The target is a DinB family protein from a Bacteroidota bacterium, possibly a single domain of it. The binder is a 116-residue nanobody.

Target sequence: MKSTPLLPTEYNSYFKGYLDKVTTTSLMDSLQLGLDRTVALFESIPPEREDYRYKVGKWTPRDILQHIIDTERVFTYRALQFARGTDVVLQGFDQNEFAANSCANSRTLEDMLVEYRSVRKSTLQFAKSCSQDILVRRGVVGDSPLSVRAALYIVCGHEIHHCEIIRERYL

Starting nanobody: QVQLVESGGGLVQPGGRLRLSCAASGFTFSTYDMQWYRQSPGTERELVAAIELGGYFRDYGDSVKGRFTISRDNAKTTVYLEMNSLKPEDTATYYCSAEGVRTEYWGRGTQVTVSS

A model of the two together, with the target as the first chain:
């Protein structure tokens, strides 16, 4: 199989574009491959490009990496809630507030990659601990369905999207 | 064949509100990140708001945070900008932009004028 095992009822159509970018069926392989590829890509950014914006108002690579990290934390928290709870309903989060309160551009990419690795290692251990029955549990964010495994696949697809942007616009 | 058509601009008093729309055609809308930019005469074009494919992740320029909301409807291939608490400094031509991995499209713009 060359795509995720997800049913359309496990996620809101908002995430389809990200999920379509995940070409492996194994969640664990997708998370690990994503870790290896993202680290290698951000390490390949020339130092003079670490503050680069390819167009006025666009993010720097530091902004993008922080957004990848924050998204992983949020979606893994959702995955945890749905794995542990019954009939869980969560609120959305304000991505704009997260970005506004970030200090990403005061950090080195090297330091931020230490954080990224730590977060992904935590996600990998959580995912490894989930039985198949747990992975298909679902809850609601606002009025949108989300399964445990869909949340984790979204982490993978979302970072692939941003890594494509880094490769095409920042290198 | 590719078109981005902005509408909803106009003249409004300070403190007022407007809703801009950008109707898209000629490309696979759901695979593009969408943005609103604005430019006043004698200034650099600035990012107002951005929304990633699918519509979940959004970002705003500092000067409009808390006042403007971007949204998209992939079924209608349309992106919106809800503008509240408008100020004279929001006066500008507003442009819709679609950004794919290798491609970029721009609309022709719509004028927003905030004056008493």
């Amino acid at each position: 199989m060359k795509s995720t095992p997800l049913l359309p009822t496990e996620y809101n159509s908002y995430f389809k574009g990200y999920l379509d970018k995940v070409t492996t069926t194994s969640l664990m392989d997708s998370l690990q491959l994503g870790l290896d590829r993202t680290v290698a890509l951000f390490e390949s950014i020339p130092p003079e490009r670490e503050d680069y914006r390819y167009k006025v108002g666009k993010w720097t690579p530091r902004d993008i990496l922080q957004h990848i990290i924050d998204t992983e934390r949020v979606f893994t928290y959702r995955a945890l809630q749905f794995a542990r709870g019954t009939d869980v309903v969560l609120q959305g989060f304000d991505q704009n507030e997260f970005a506004a309160n970030s200090c990403a551009n005061s950090r080195t990419l090297e330091d931020m990659l230490v954080e990224y690795r730590s977060v992904r290692k935590s996600t990998l251990q959580f995912a490894k601990s989930c039985s198949q029955d747990i992975l298909v549990r679902r809850g609601v964010v606002g009025d949108s369905p989300l399964s445990v495994r869909a949340a984790l696949y979204i982490v993978c697809g979302h970072e692939i999207h941003h890594c494509e942007i880094i490769r095409e616009r920042y290198l | 064949q590719v078109q981005l058509v902005e509408s909803g601009g106009g003249l409004v008093q300070p403190g007022g509100r407007l809703r801009l729309s950008c109707a898209a055609s000629g490309f696979t809308f759901s695979t593009y990140d969408m943005q609103w930019y604005r430019q006043s005469p004698g200034t650099e074009r600035e990012l107002v708001a951005a929304i990633e494919l699918g519509g979940y992740f959004r970002d705003y320029g500092d000067s409009v945070k808390g006042r403007f909301t971007i949204s998209r409807d992939n079924a209608k291939t349309t992106v919106y900008l809800e503008m509240n608490s408008l100020k004279p400094e929001d006066t500008a031509t507003y442009y819709c932009s679609a950004e794919g991995v290798r491609t970029e499209y721009w609309g022709r713009g719509t004028q927003v004028t905030v004056s008493s």

Numbering runs sequentially along each chain, without an antibody scheme. The target's site combines helical aromatics (Tyr14, Phe15, Tyr18), histidines (His67, His158, His161, His162), a charged stretch around Glu168 and Arg169, and a loop from Tyr54 to Trp59. Every structure and outcome here is computed, and none has been checked by experiment. Each mutant is built on and compared with the incumbent, the best design so far.

## Mutant 1

What do L53M in CDR2 and R102S in CDR3 do together?

Prediction: The modelled interaction gets weaker. Met53 keeps the leucine's contacts with target Gly17, Tyr18 and His161. Ser102 still touches target Glu168 but cannot form the arginine's salt bridge. That is the visible loss, though methionine's greater flexibility could also be the cost.

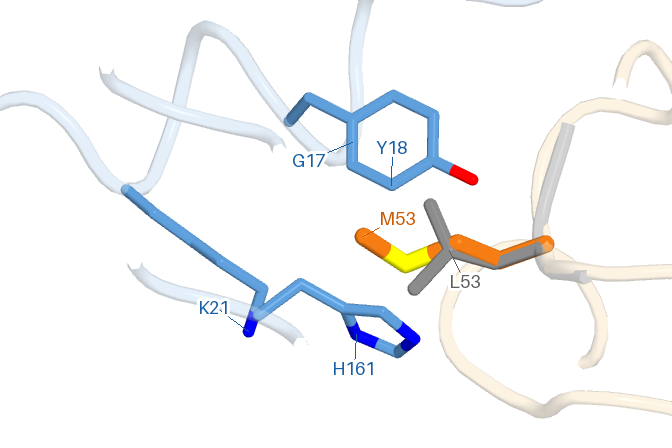
L53M beside target Gly17, Tyr18, Lys21 and His161, with the old side chain gray, the new one orange and target residues blue. Here and below, any dashes link polar atoms that lie close in one sampled model; the discussion ignores those that don't recur across predictions.

## Mutant 2

Does CDR2 have room for L53F + G54N?

Prediction: The pair is predicted to destabilize the complex severely, leaving no reliable binding arrangement. Binder Leu53 lies against target Gly17 and Tyr18, while binder Gly54 only grazes target Tyr14. Enlarging both may crowd the loop against that helix.

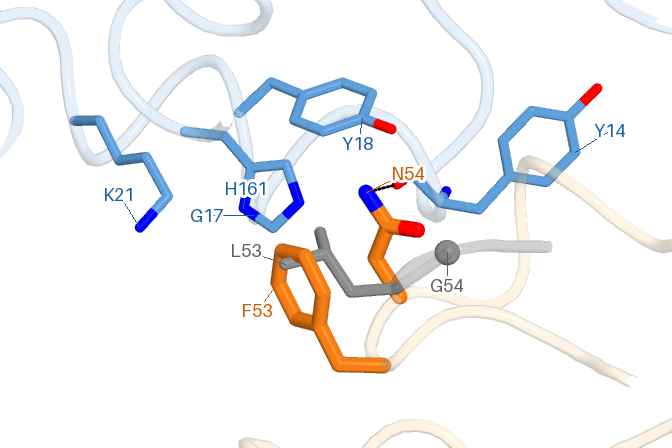
L53F + G54N near target Tyr14, Gly17, Tyr18 and His161.

## Mutant 3

How does Y56I + V101L fare?

Prediction: It is far inferior by the score, and its placement is uncertain. Binder Tyr56 nestles among target Tyr14, Phe15, Phe75 and Phe93 and hydrogen-bonds to Arg78. Isoleucine lacks the flat ring that probably suits those aromatics. Leu101 also reshapes a side chain resting on target Glu164 and Glu168.

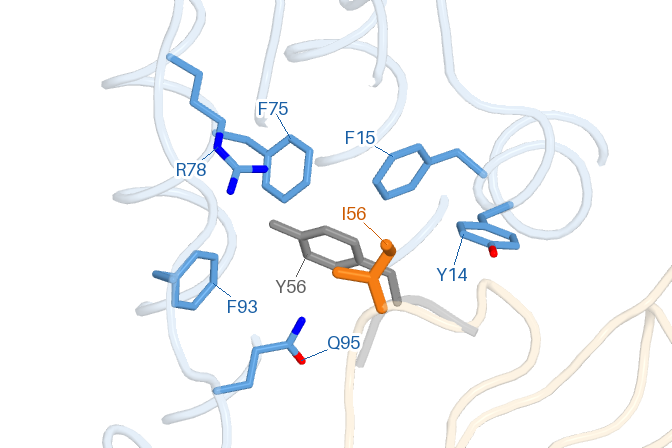
Y56I among target Tyr14, Phe15, Phe75, Arg78 and Phe93.

## Mutant 4

What happens when two glycines gain side chains, in G54L + G100S?

Prediction: Predicted affinity falls steeply, and no dependable pose emerges. Binder Gly54 brushes target Tyr14, and Gly100 hydrogen-bonds through its backbone to target Arg169. Glycine permits backbone angles that other residues resist, so either loop may lose its shape.

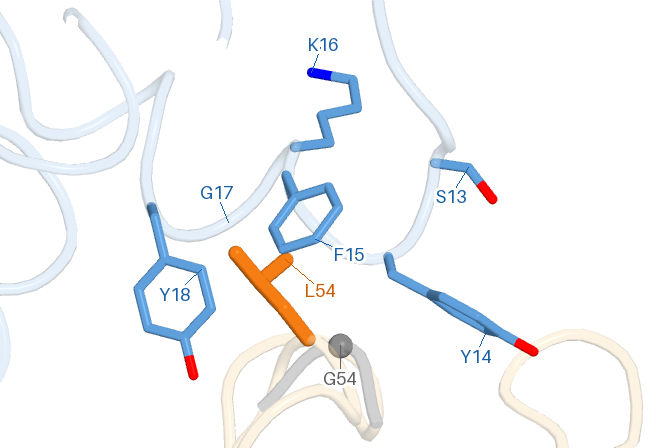
G54L, overlaid on the incumbent's pose, near target Tyr14, Phe15 and Gly17.

## Mutant 5

And if one ring goes while another arrives, in F57L + G100Y?

Prediction: The modelled interaction gets much weaker, with no trustworthy structure. Binder Phe57 is wedged among target Tyr18, His67, Thr71, Gln95 and His158, a space leucine would probably underfill. Tyr100 meanwhile adds bulk where the binder's backbone meets target Arg169.

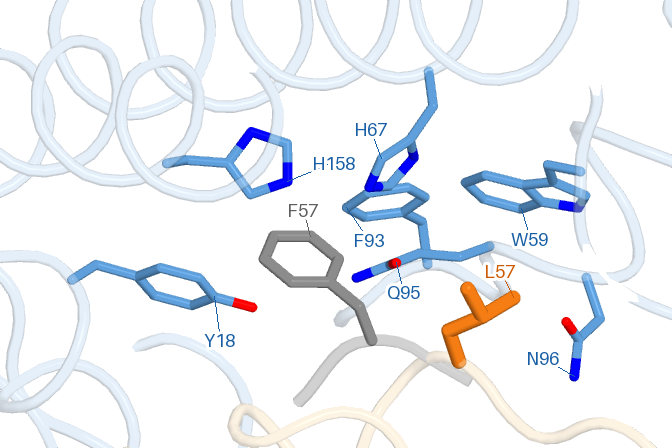
F57L with target Tyr18, His67, Gln95 and His158.

## Mutant 6

What should we expect from G54P + D59N, both in CDR2?

Prediction: This mutant is predicted to weaken binding greatly and cannot be placed with confidence. Binder Asp59 touches and hydrogen-bonds to target Trp59, which asparagine could in principle also do. Swapping flexible glycine for rigid proline seems the likelier problem, though neither edit is tested alone.

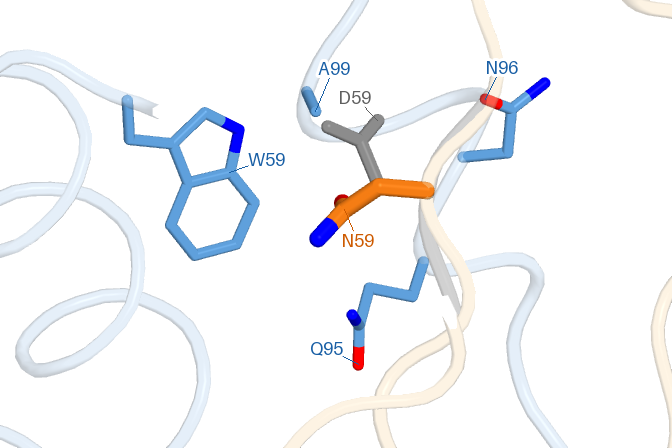
D59N, overlaid on the incumbent's pose, near target Trp59, Gln95 and Asn96.

## Mutant 7

How does the complex respond to D33P in CDR1 plus R102G in CDR3?

Prediction: Predicted affinity drops sharply, and the pose becomes unreliable. Proline cannot reproduce the hydrogen bond from binder Asp33 to target His161, and it restricts the backbone. Glycine gives up binder Arg102's salt bridge to target Glu168. This mutant alone cannot tell us which matters.

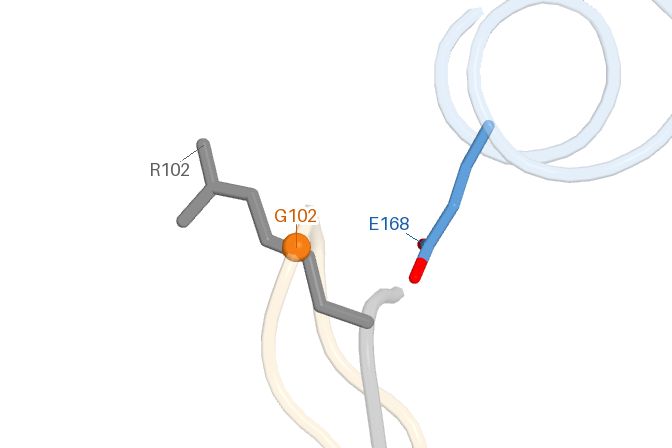
R102G opposite target Glu168.

## Mutant 8

What comes of F57L + T103V?

Prediction: The score rates it far inferior, with no convincing complex. Binder Thr103 bonds to target Arg169 through its backbone, which the similarly shaped valine retains. Suspicion therefore falls again on losing the Phe57 ring beside target Tyr18 and His67, though it is not proof.

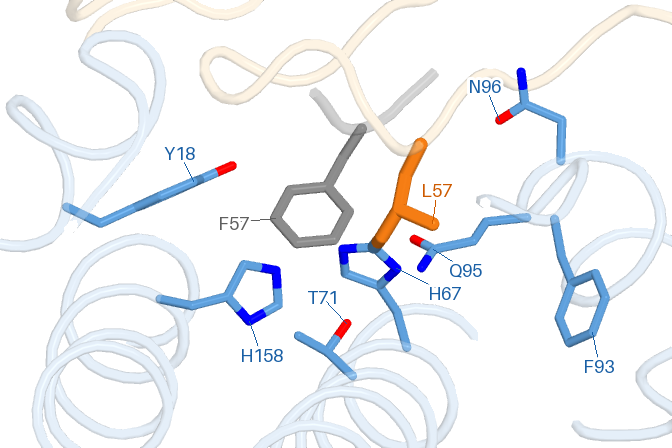
F57L amid target Tyr18, His67, Thr71 and His158.

## Mutant 9

Do the branched side chains of F57I + E99V suit this site?

Prediction: They are predicted to destabilize the complex heavily, and no firm pose results. Binder Glu99 hydrogen-bonds to target Tyr54 and forms salt bridges with target Lys55 and Lys58. Valine can do neither, and Ile57 removes the ring from the pocket by target His67.

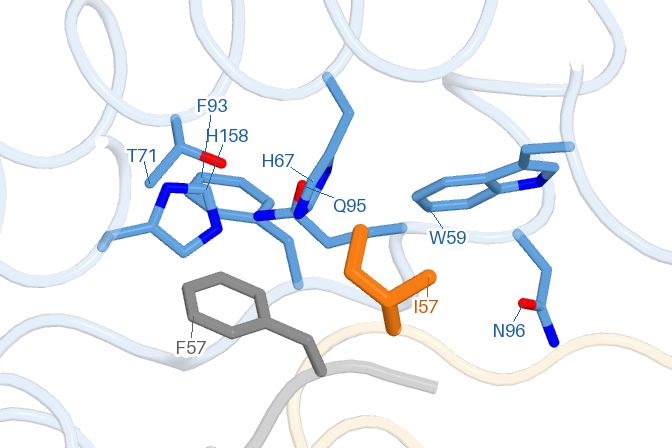
F57I near target His67, Thr71, Phe93 and His158.

## Mutant 10

What if two acids turn hydrophobic, in D33F + E52L?

Prediction: Modelled binding weakens drastically, leaving the arrangement unresolved. Binder Glu52 hydrogen-bonds to target Tyr18, His67 and His162, and Asp33 to target His161. Nonpolar replacements would presumably leave those polar groups without partners.

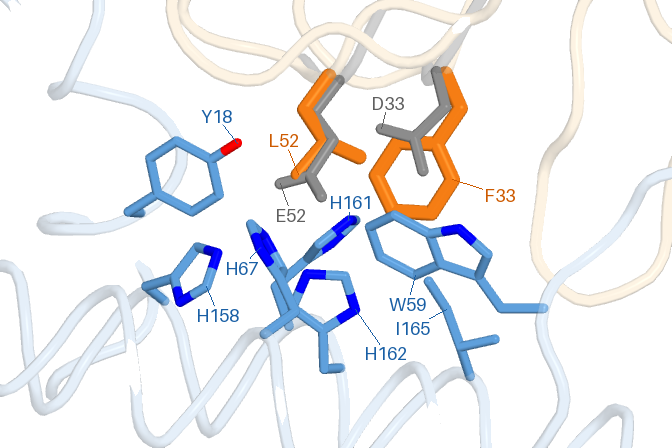
D33F + E52L, overlaid on the incumbent's pose, facing target Tyr18, His67, His161 and His162.

## Mutant 11

Where does E52A + E104R take us?

Prediction: Predicted affinity falls a long way, and the nanobody has no settled position. Alanine cannot sustain Glu52's hydrogen bonds to the target histidines. Binder Glu104 pairs with target Lys55, so arginine there probably turns attraction into repulsion.

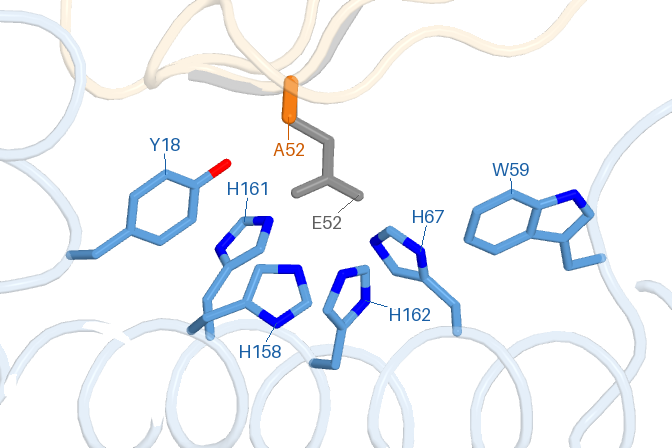
E52A, overlaid on the incumbent's pose, near target Tyr18, His67 and His162.

## Mutant 12

What is the effect of D33E + F57Q?

Prediction: The mutant is predicted to weaken binding markedly and yields no credible pose. Glu33 keeps the charge, but its extra length may spoil the approach to target His161. Gln57 offers a flexible amide where a rigid ring lay against target Tyr18 and His158.

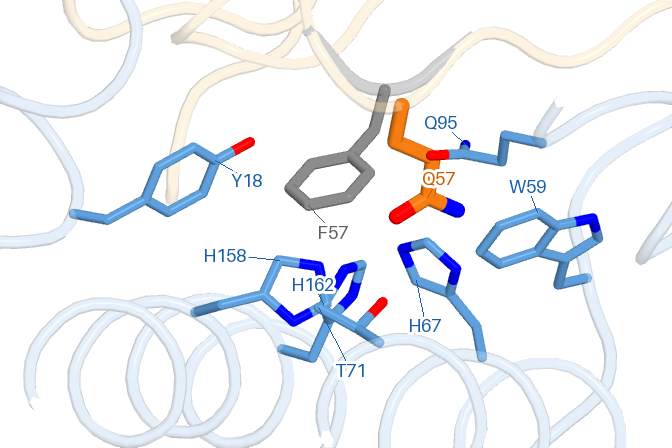
F57Q, overlaid on the incumbent's pose, among target Tyr18, His67, Gln95 and His158.

## Mutant 13

How about E52P + V101I?

Prediction: The modelled interaction gets far weaker, and its geometry is uncertain. Ile101 adds only a carbon beside target Glu164 and Glu168. Pro52 looks more disruptive because, like leucine and alanine before it, it removes the acid facing the target histidines.

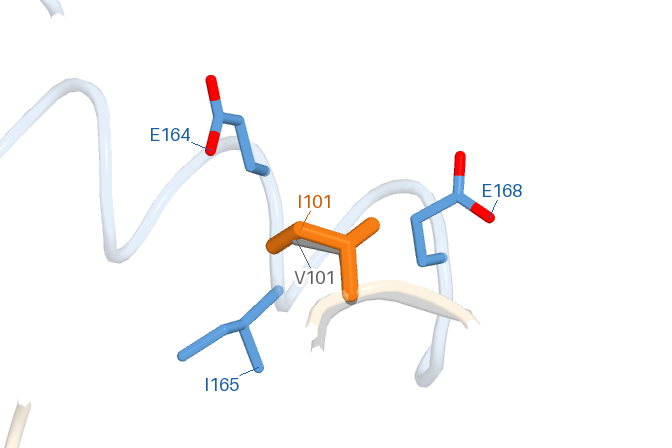
V101I beside target Glu164, Ile165 and Glu168.

## Mutant 14

What does D59E + R102G do?

Prediction: Predicted affinity rises, and this mutant becomes the incumbent. Binder Glu59 rests on target Trp59 without the former hydrogen bond, and Gly102 hardly reaches target Glu168. Also lost are binder Glu52's bond to target His67, binder Glu99's salt bridge to target Lys58, and Val101's contact with Glu168.

In exchange, framework residues Glu44 and Glu46 meet target Val56, and binder Leu47 forms a backbone-to-backbone hydrogen bond with it. The nanobody may have settled closer to that loop, though neither edit can take sole credit. Arg102's salt bridge appears dispensable, which points toward D33P as the trouble in mutant 7.

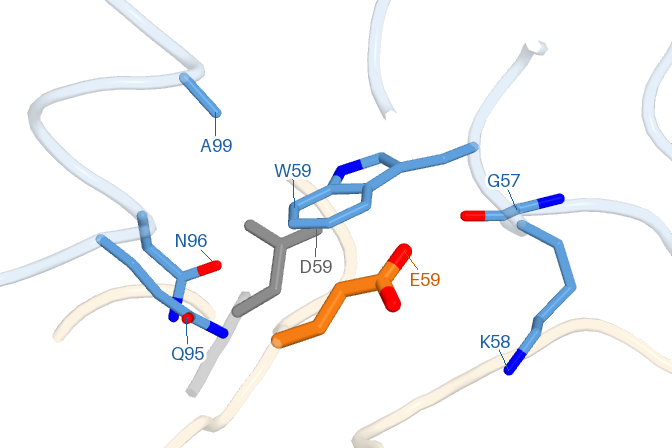
D59E near target Lys58, Trp59 and Asn96.

## Mutant 15

With those edits carried forward, what does L53R + G102A bring?

Prediction: It is greatly inferior by the score and lacks a reliable pose. Arginine puts a long, charged chain where binder Leu53 fits against target Gly17, Tyr18 and His161, perhaps uncomfortably near target Lys21. Ala102 could also limit how CDR3 bends.

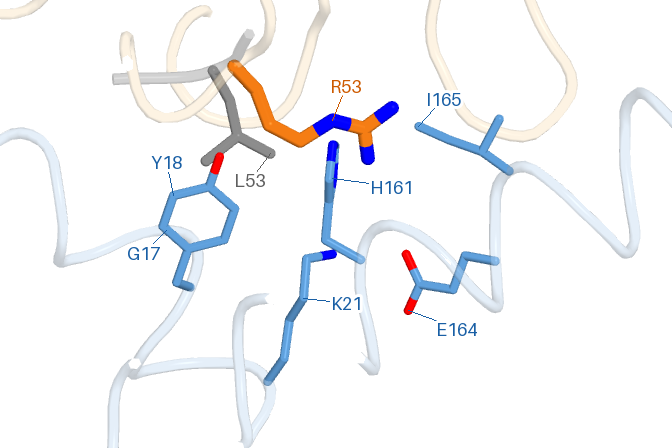
L53R near target Gly17, Tyr18, Lys21 and His161.

## Mutant 16

What follows from the longer side chains of D33E + V101M?

Prediction: They are predicted to destabilize the complex substantially, with no clear binding mode. Binder Asp33 bonds to target His161 and Val101 touches target Glu164, and both replacements may overreach. D33E has now accompanied a large loss twice, but never on its own.

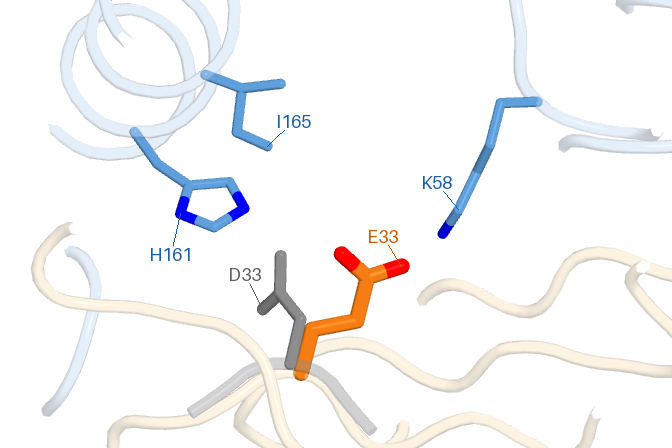
D33E with target Lys58, His161 and Ile165.

## Mutant 17

What happens with Y56F + E59S in CDR2?

Prediction: The pair is predicted to strengthen binding, so it joins the incumbent. Binder Phe56 stays against target Tyr14 and Phe15 but gives up the contact with Phe75 and the hydrogen bond to Arg78. Binder Ser59 only skims target Trp59 and Asn96.

Elsewhere, binder Glu52 regains its bond to target His67. The smaller side chains may let CDR2 seat better, although the contacts do not fully explain the gain. Together with mutant 3, this suggests that the ring at position 56 matters more than its hydroxyl.

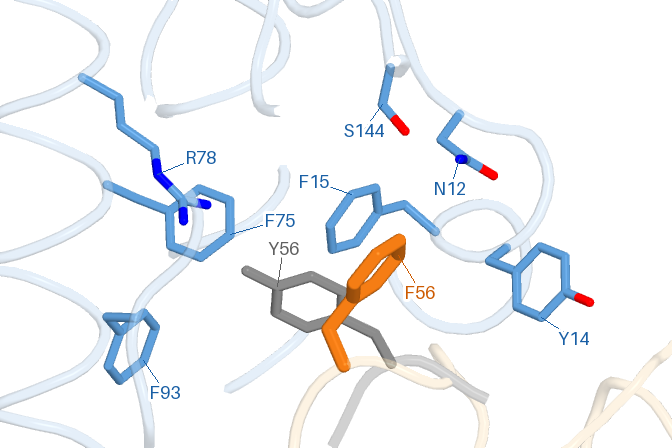
Y56F near target Tyr14, Phe15, Phe75 and Arg78.

## Mutant 18

How does L53F + R58T compare with this incumbent?

Prediction: The modelled interaction gets much weaker, so both edits are dropped. Phe53 keeps the leucine's partners and adds target Lys21. Binder Thr58 retains the backbone bond to target Gln95 and gains a hydrogen bond to Asn96, while binder Gln35 now touches target Lys58. These added contacts do not explain the loss, though every mutant replacing Leu53 has fared worse.

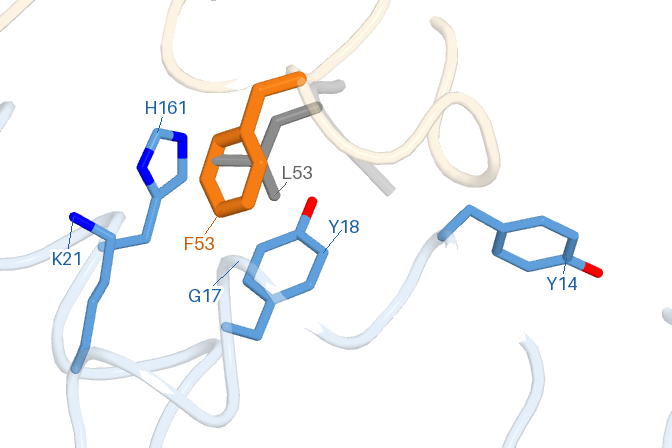
L53F against target Gly17, Tyr18, Lys21 and His161.

## What the target wants

The best design is mutant 17, carrying Y56F + D59S + R102G relative to the start. It is far superior to the starting nanobody by the score, and its predicted interface is moderately confident.

Final nanobody: QVQLVESGGGLVQPGGRLRLSCAASGFTFSTYDMQWYRQSPGTERELVAAIELGGFFRSYGDSVKGRFTISRDNAKTTVYLEMNSLKPEDTATYYCSAEGVGTEYWGRGTQVTVSS

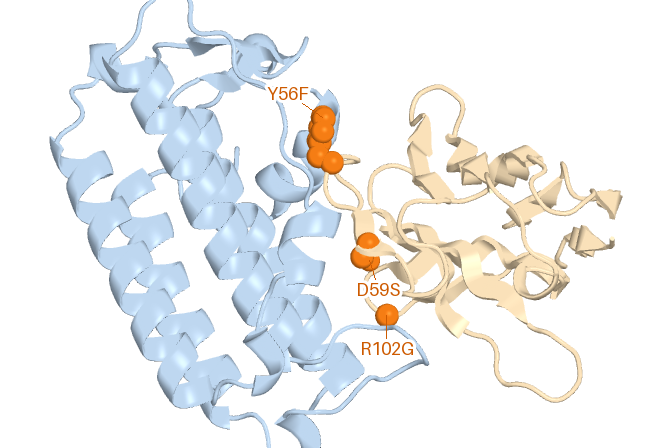
The final complex, with the target pale blue, the binder pale orange and side chains that differ from the start as orange spheres.

Because every edit came in a pair, the preferences are inferences. The predictions favor short Asp33 facing target His161, and acidic Glu52 hydrogen-bonding to target Tyr18, His67, His158 and His162. They favor leucine at binder position 53, glycine at 54, and rings at 56 and 57. Binder Phe56 lies on target Tyr14 and Phe15, while Phe57 fills the pocket lined by target Tyr18, His67, Phe75 and Phe93.

Along the target's loop, they favor binder Glu99 and Glu104 opposite Lys55, with the framework close against Val56. Binder positions 59 and 102 can be small, since their original side-chain bonds appear expendable.

The predictions argue against removing the acids at binder positions 33, 52, 99 and 104, losing either CDR2 ring, enlarging Leu53, Gly54, Gly100 or Val101, and putting proline at 33, 52 or 54.